# Fitting a helical minibinder to UPF0235 protein A1I_04385

Let's begin with the surface our binder covers. On UPF0235 protein A1I_04385, from Rickettsia bellii, two helical stretches form a patch of aromatic and aliphatic side chains. Charged residues border it, and a nearby strand adds more.

Here is the target: MKFFVYNPLLKTASLNIKVKAAAKSNDIKEFIIINDVLHLKLSIKAHAQQGKANEEIINFLAKEWQLLRSNLEITKGHTNSLKTILIKNIDEEYLNLILKPYIK

And here is our starting minibinder, 93 residues long: SLSEEAYRALSASEKKILIILSRIAVRKLERENRERREEEGLEEGEGEEGEASFERRAIRMVQSVPAAFGLNYSYELLKVAYRRFMAAERAAQ

Computed backbone of the complex, before any changes:
């Protein structure tokens, strides 16, 4: 079971996440299985209204992983707690190191 | 020190990933400690983990990540990276 889908030609990764909006703090938690697919759990302080949570997710992940905001995009689940993030211009080995701490 | 010299000899990308891993470890331990204290019904300030214990646990967590991919960094080298991260965090306050 893969933690992200990597395209080595484009150097992009697709990462599934599950988001709790209106949380007390911004946190990156651990991977969980939902419908046989791994999702990284996030909590975000922003409420889910009018794309505010989506903008905060991008800003938060960019800061925590020291990635350019322009290299992060939500590609699925814009209005759903289950979302897909596209990470551009990333080496697979580098992302494996970043994500390892979130794996039980 | 020899550990400081070893750290400076790392590539820019190695230094970057060790700082990122230090950040992730600290955030993860802070959350675990907060959740443990809440579950135990402790008030703010009660049952706080000591700084030396926290540092040791964070460095061990950072060490375990590259090791899973065959990249072995010494504890003392990772302590340099951790302390540089912590100093940068305090300066940003």

Every structure and binding outcome we discuss is computed, not measured.

The binder's second helix lays I17, I20, L21 and I24 across target W65, Y94, L97, P101 and Y102, while its R23 and R34 pair with target E64 and D27. Its third helix brings V65 and F69 against target L97 and K100. Each mutant is built on the best design so far, the incumbent, and mutations always refer to the binder.

## I17L/I20P

Judged against the starting design, this mutant's predicted hold is neither firmer nor looser. Leucine covers target Y94 and L97 as isoleucine does. Proline, usually awkward in a helix, keeps target W65 and Q66 and adds I98, while binder R23 trades its salt bridge for hydrogen bonds. Gains and losses may cancel, and we keep the start.

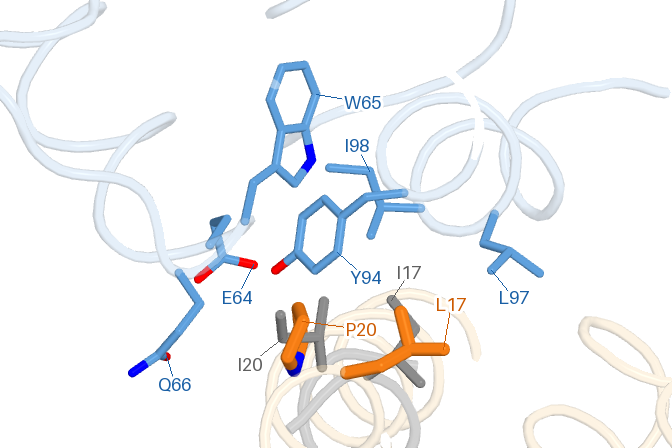
I17L/I20P near target W65, Y94 and L97, with old side chains gray, new ones orange and target residues blue. Dashes in these pictures mark polar contacts in a single prediction; some don't hold up in repeat predictions, and the text doesn't count them.

## I19T/I20A/A68D

I19T/I20A/A68D improves predicted binding. Threonine settles against target Q66, which the old isoleucine only grazes, and little alanine still reaches target W65 and Q66. On the third helix, aspartate forms a salt bridge with target K100. That charge pair is an appealing explanation, but we cannot separate the three mutations. All go into the new incumbent.

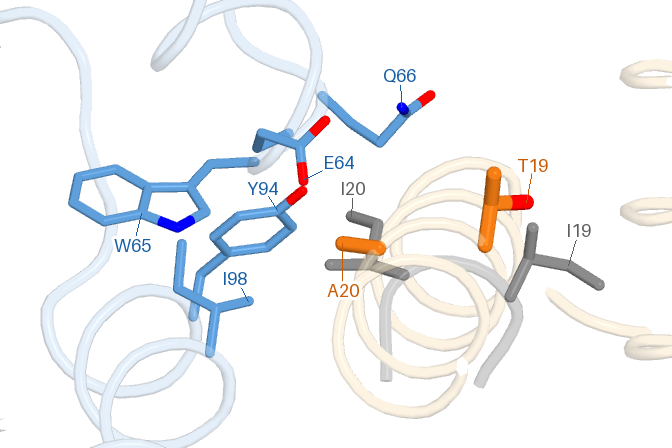
I19T and I20A beside target W65 and Q66.

## G45E/V65Q/P66L

This trio is likely a large setback. Binder V65 rests on target L97, K100 and P101, whereas glutamine retains only P101, perhaps because an amide suits that carbon-rich surface poorly. Binder position 45, in a loop, makes no lasting contact, and position 66 only brushes target L97 either way. The incumbent stays.

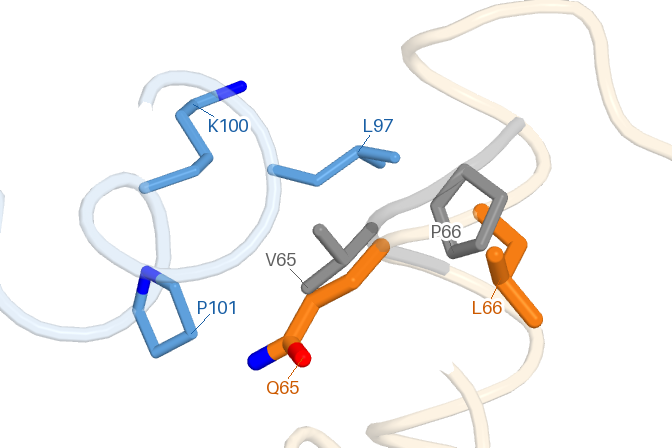
V65Q and P66L with target L97, K100 and P101.

## I24L/P66M

Against the incumbent, this mutant's predicted hold is far looser. Binder I24 normally nestles among target I98, P101 and Y102, while binder P66 is peripheral. The mutant cannot be placed reliably, so we have no new contacts to read. Isoleucine's branching may matter, or methionine may disturb the third helix. We keep neither.

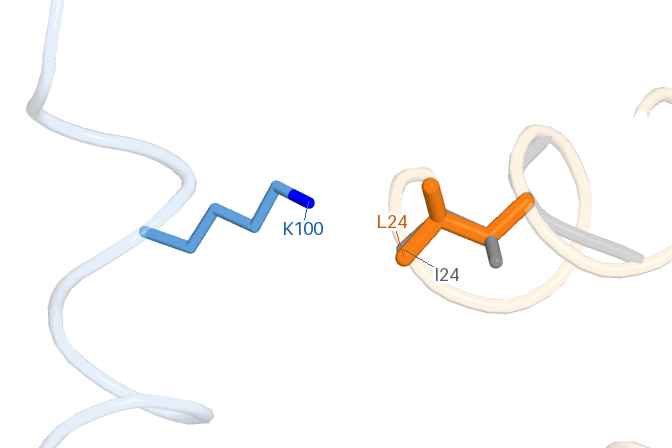
I24L near target K100, with the old binder laid onto the new pose.

## S13E/K16R/L21K

S13E/K16R/L21K sharply weakens predicted binding. All three sites on the second helix touch the target only lightly in the incumbent, and the mutant has no trustworthy placement. Binder L21 does face target L97, I98 and P101, so a charge there could be costly, although that is only an inference. We leave this mutant behind.

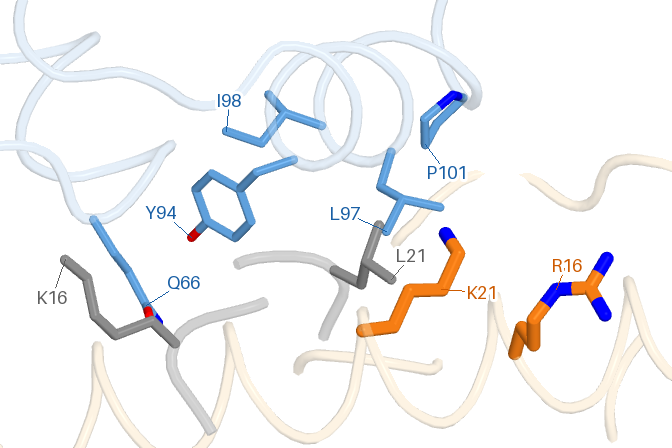
K16R and L21K with target Q66, Y94, L97, I98 and P101.

## R23T/R31Q/F69M

This combination is likely a major setback. Replacing the arginines removes salt bridges to target E64 and D27. Methionine keeps target N96 and L97 but misses K100, which also loses its salt bridge to binder D68. Giving up so much charge pairing plausibly explains the result, and the incumbent stands.

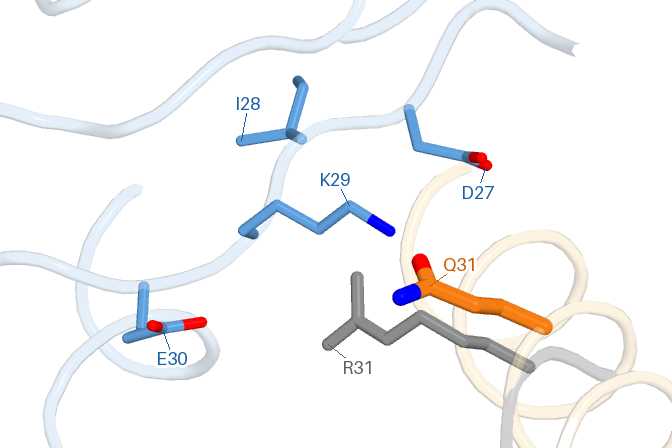
R31Q beside target D27, I28, K29 and E30.

## S64E/V65W

Here the predicted hold is slightly firmer than the incumbent's. The binder's new tryptophan touches target K100 and P101 but gives up L97, which binder L71 now covers. Position 64 has no lasting contact before or after. Either mutation could supply this small gain, and we carry both forward.

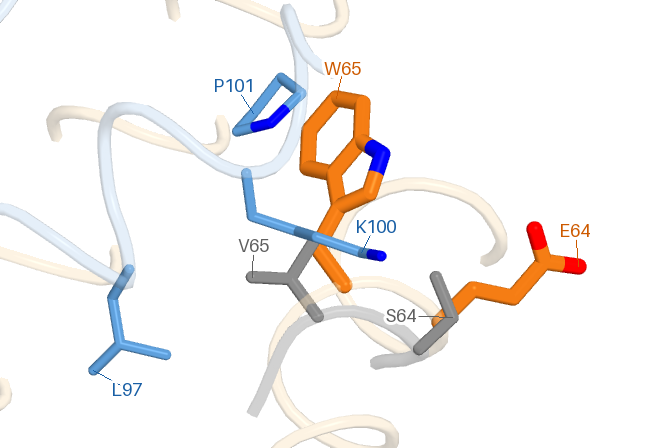
S64E/V65W with target L97, K100 and P101.

## L18F/A20P

L18F/A20P has essentially no effect on predicted binding. Binder position 18 stays off the interface. Proline at 20 again adds target I98, while binder T19 and L21 slip away from target Q66 and P101. Position 20 seems accommodating, but the incumbent is unchanged.

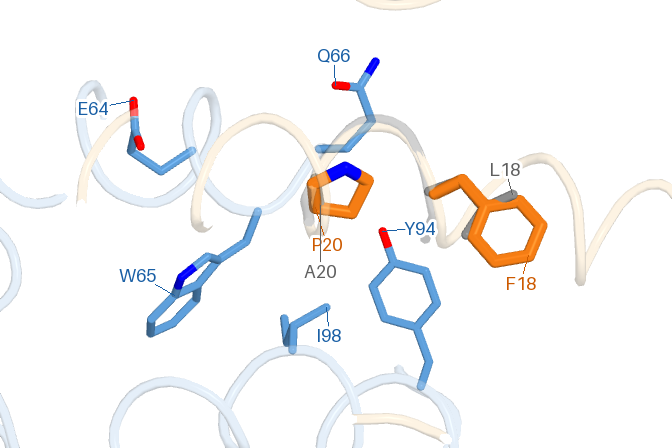
L18F/A20P with target W65, Q66 and I98.

## K16I/I17Y/R27K

This mutant is likely a setback. Isoleucine at 16 still meets target Y94, and tyrosine at 17 still meets target Y94 and L97. Lysine at 27, though positive, touches target E64 without the longer arginine's salt bridge. That loss or tyrosine's bulk might be responsible, and we adopt none of the three.

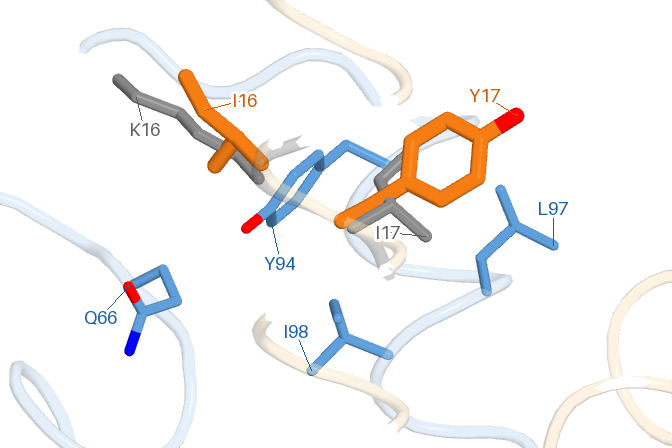
K16I and I17Y against target Y94 and L97.

## I17L/K28L/W65V

Judged against the incumbent, this mutant's modelled hold is firmer. Leucine at 28 exchanges lysine's hydrogen bond to the target P101 backbone for nonpolar contact spanning P101 and Y102. Restoring the binder's valine recovers target L97, and leucine at 17 keeps the same partners. Binder I24 also gains target W65 and I98. Together these suggest a more continuous hydrophobic face, and this becomes our incumbent.

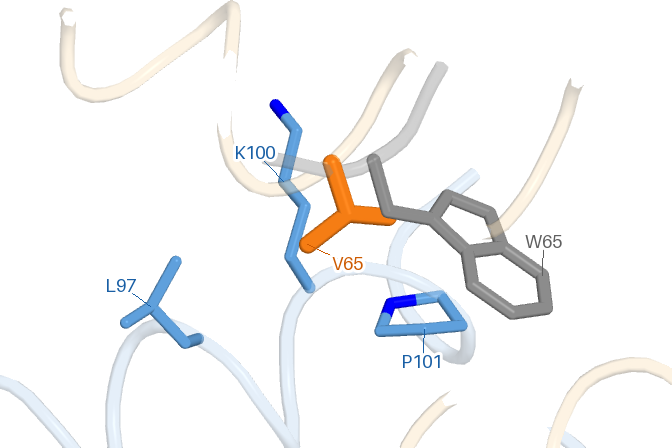
Binder W65V beside target L97, K100 and P101.

## K16M/R23Y/I24K

These mutations greatly weaken predicted binding. No dependable pose emerges, so consider what we remove: K16 against target Q66 and Y94, R23 paired with target E64, and I24 amid target W65, I98, P101 and Y102. Burying lysine in that last site looks especially unfavorable, though it is not tested alone. The incumbent remains.

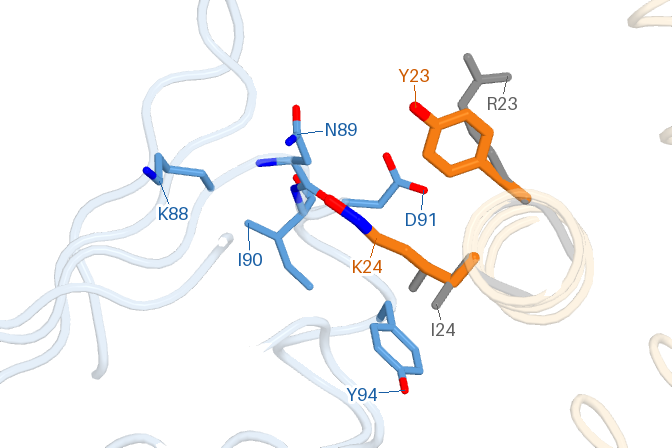
R23Y and I24K near target K88, D91 and Y94, with the old binder laid onto the new pose.

## K16R/A20T/D68E

This one is likely a wash. Arginine hydrogen-bonds to the backbone of target Q66, threonine hydrogen-bonds to target Q66 and Y94, and glutamate preserves the salt bridge to target K100. Why no gain? Perhaps the new hydrogen bonds merely replace ones made with water. We stay with the incumbent.

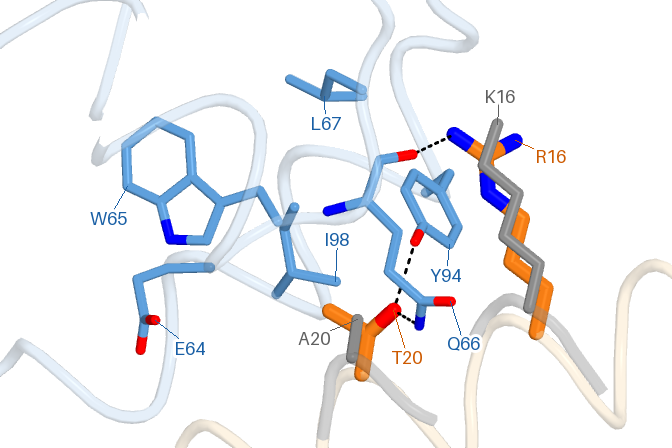
K16R and A20T with target W65, Q66, Y94 and I98.

## K16H/L21V/I24V

Next to the incumbent, the predicted hold is much looser. Valine at 24, one carbon smaller, keeps target P101 and Y102 but loses W65 and I98. Valine at 21 grazes only target I98. Histidine adds hydrogen bonds to target Q66 and Y94, apparently too little to offset the thinner packing, so we set this mutant aside.

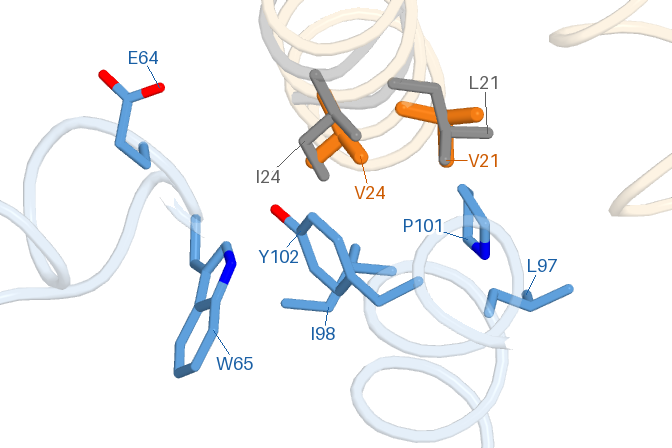
L21V and I24V among target W65, I98, P101 and Y102.

## S13D/K16R/L21Q

S13D/K16R/L21Q weakens computed binding. Position 13 stays clear of the target, arginine adds hydrogen bonds to target Q66 and Y94, and glutamine finds the backbone of target L97. Those contacts do not explain the decline. A polar group replacing leucine beside the nonpolar patch may be the cost. Nothing carries forward.

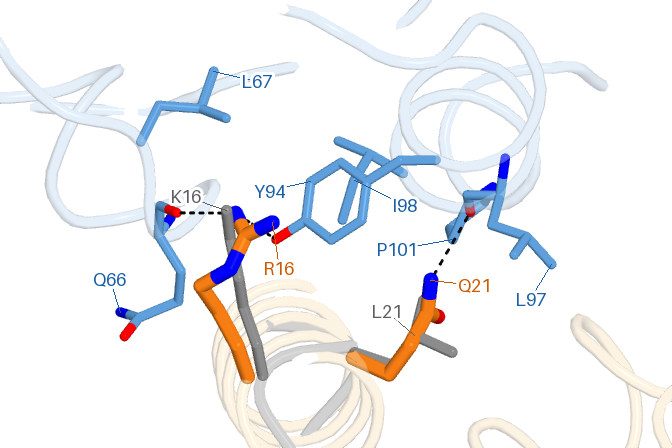
K16R and L21Q with target Q66, Y94 and L97.

## R23W/R27H

This pair is likely a severe setback. In the incumbent, R23 forms a salt bridge with target E64, and R27 hovers at the edge of that same residue. The mutant has no reliable pose, but two largely neutral rings would presumably complement that acid poorly. We retain both arginines.

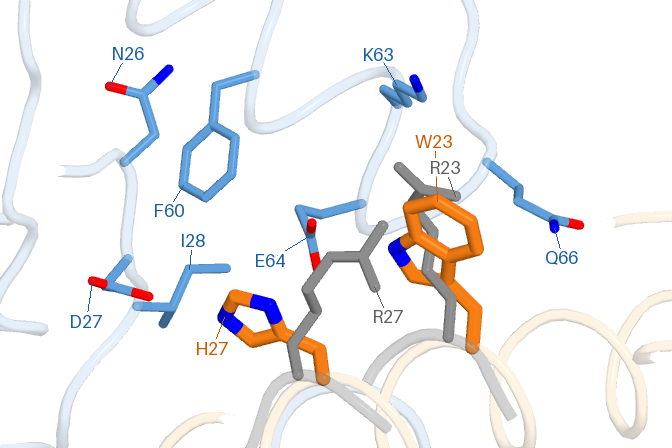
R23W/R27H near target K63 and E64, with the old binder laid onto the new pose.

## L17I/V65F

Compared with the incumbent, the expected hold is far looser. Isoleucine keeps leucine's partners, target Y94 and L97. Phenylalanine, despite its size, loses valine's contacts with target L97 and K100, and binder L28 comes off target P101. The ring may fit poorly, though position 17 could contribute. We keep the incumbent.

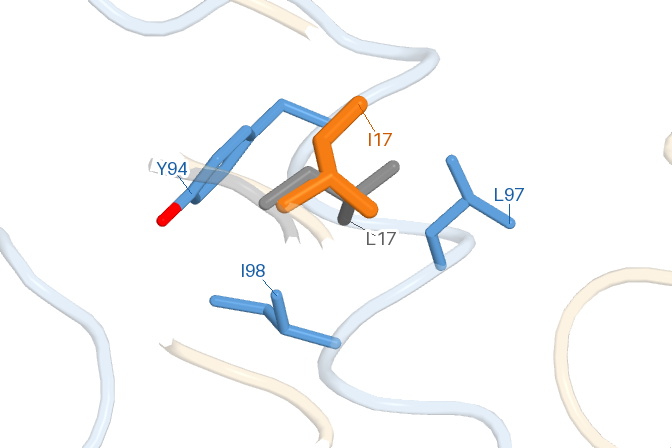
L17I against target Y94, L97 and I98.

## K16R/A20V/L28Q

These mutations leave predicted binding about where it is. Arginine keeps lysine's partners, and valine at 20 swaps target Q66 for I98. Glutamine at 28 gives up packing on target P101 and Y102 but hydrogen-bonds to the P101 backbone, as the original lysine does. That position seems to have two workable options, and the incumbent stays.

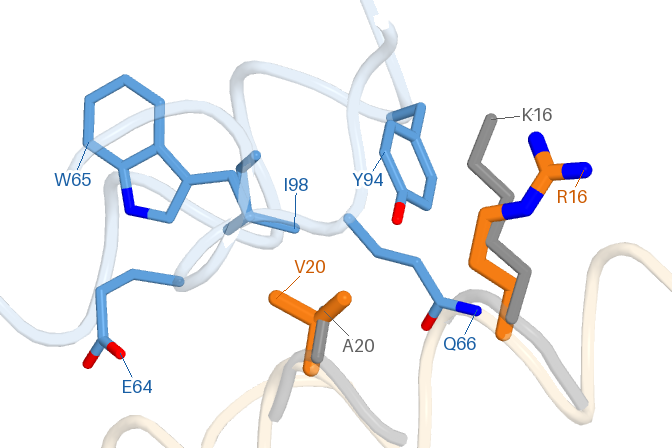
K16R and A20V with target W65, Q66, Y94 and I98.

## I59V/V65L

I59V/V65L is likely a setback. Leucine at binder position 65 keeps target K100 and P101 but loses L97. On the neighboring helix, I24 loses target W65 and Y102, and R23 loses its salt bridge. The longer side chain may shift the binder, although position 59, off the interface, could act through the fold. We take neither mutation.

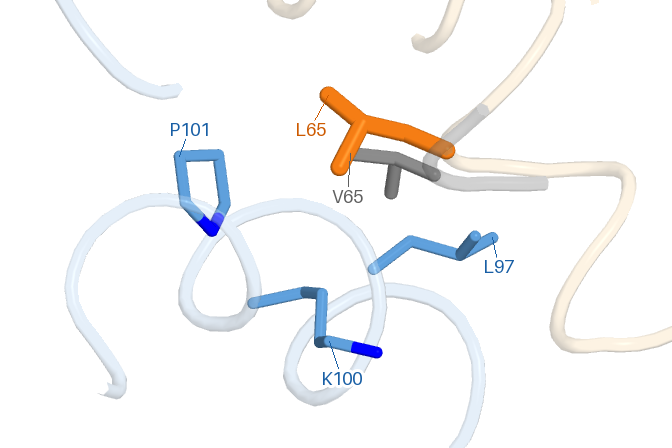
V65L beside target L97, K100 and P101.

## I17L/I19T/I20A/K28L/S64E/A68D

These are the mutations in our best design, the incumbent since I17L/K28L/W65V. It is predicted to bind far better than the start, with a confidently modelled interface.

Here is its sequence: SLSEEAYRALSASEKKLLTALSRIAVRLLERENRERREEEGLEEGEGEEGEASFERRAIRMVQEVPADFGLNYSYELLKVAYRRFMAAERAAQ

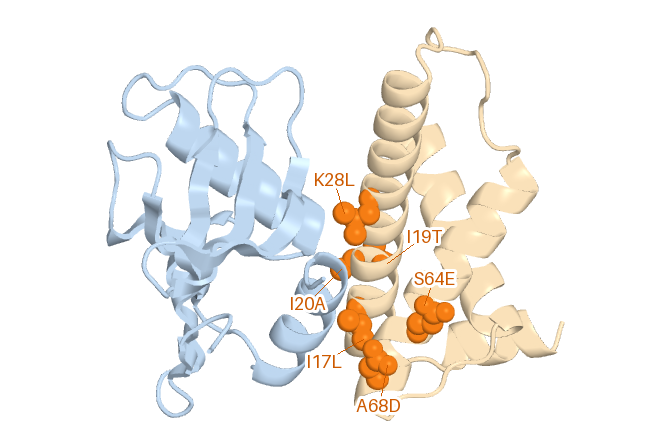
The whole final complex, with the target pale blue, the binder pale orange and side chains that differ from the start as orange spheres.

So what does this target want? Since mutations arrive in groups, we are reading patterns. The predictions favor a hydrophobic stripe on the binder's second helix: L17 on target Y94 and L97, L21 alongside, and I24 among target W65, I98, P101 and Y102. Binder L28 extends the stripe, though a hydrogen-bond donor also appears workable there. Binder position 20 accepts alanine, threonine, valine or proline.

On the third helix, they favor V65 and F69 against target L97 and K100. Tryptophan at binder position 65 appears in a slightly improved mutant, so size alone is no rule, but mutants with glutamine, phenylalanine or leucine there all fare worse.

Around the rim, they favor complementary charges: binder R23 for target E64, an acid at binder position 68 for target K100, and binder R31 and R34 for target E30 and D27. They argue against replacing binder R23, reshaping I24, or putting smaller, polar or charged residues at 21 and 24, even when new hydrogen bonds come with the change.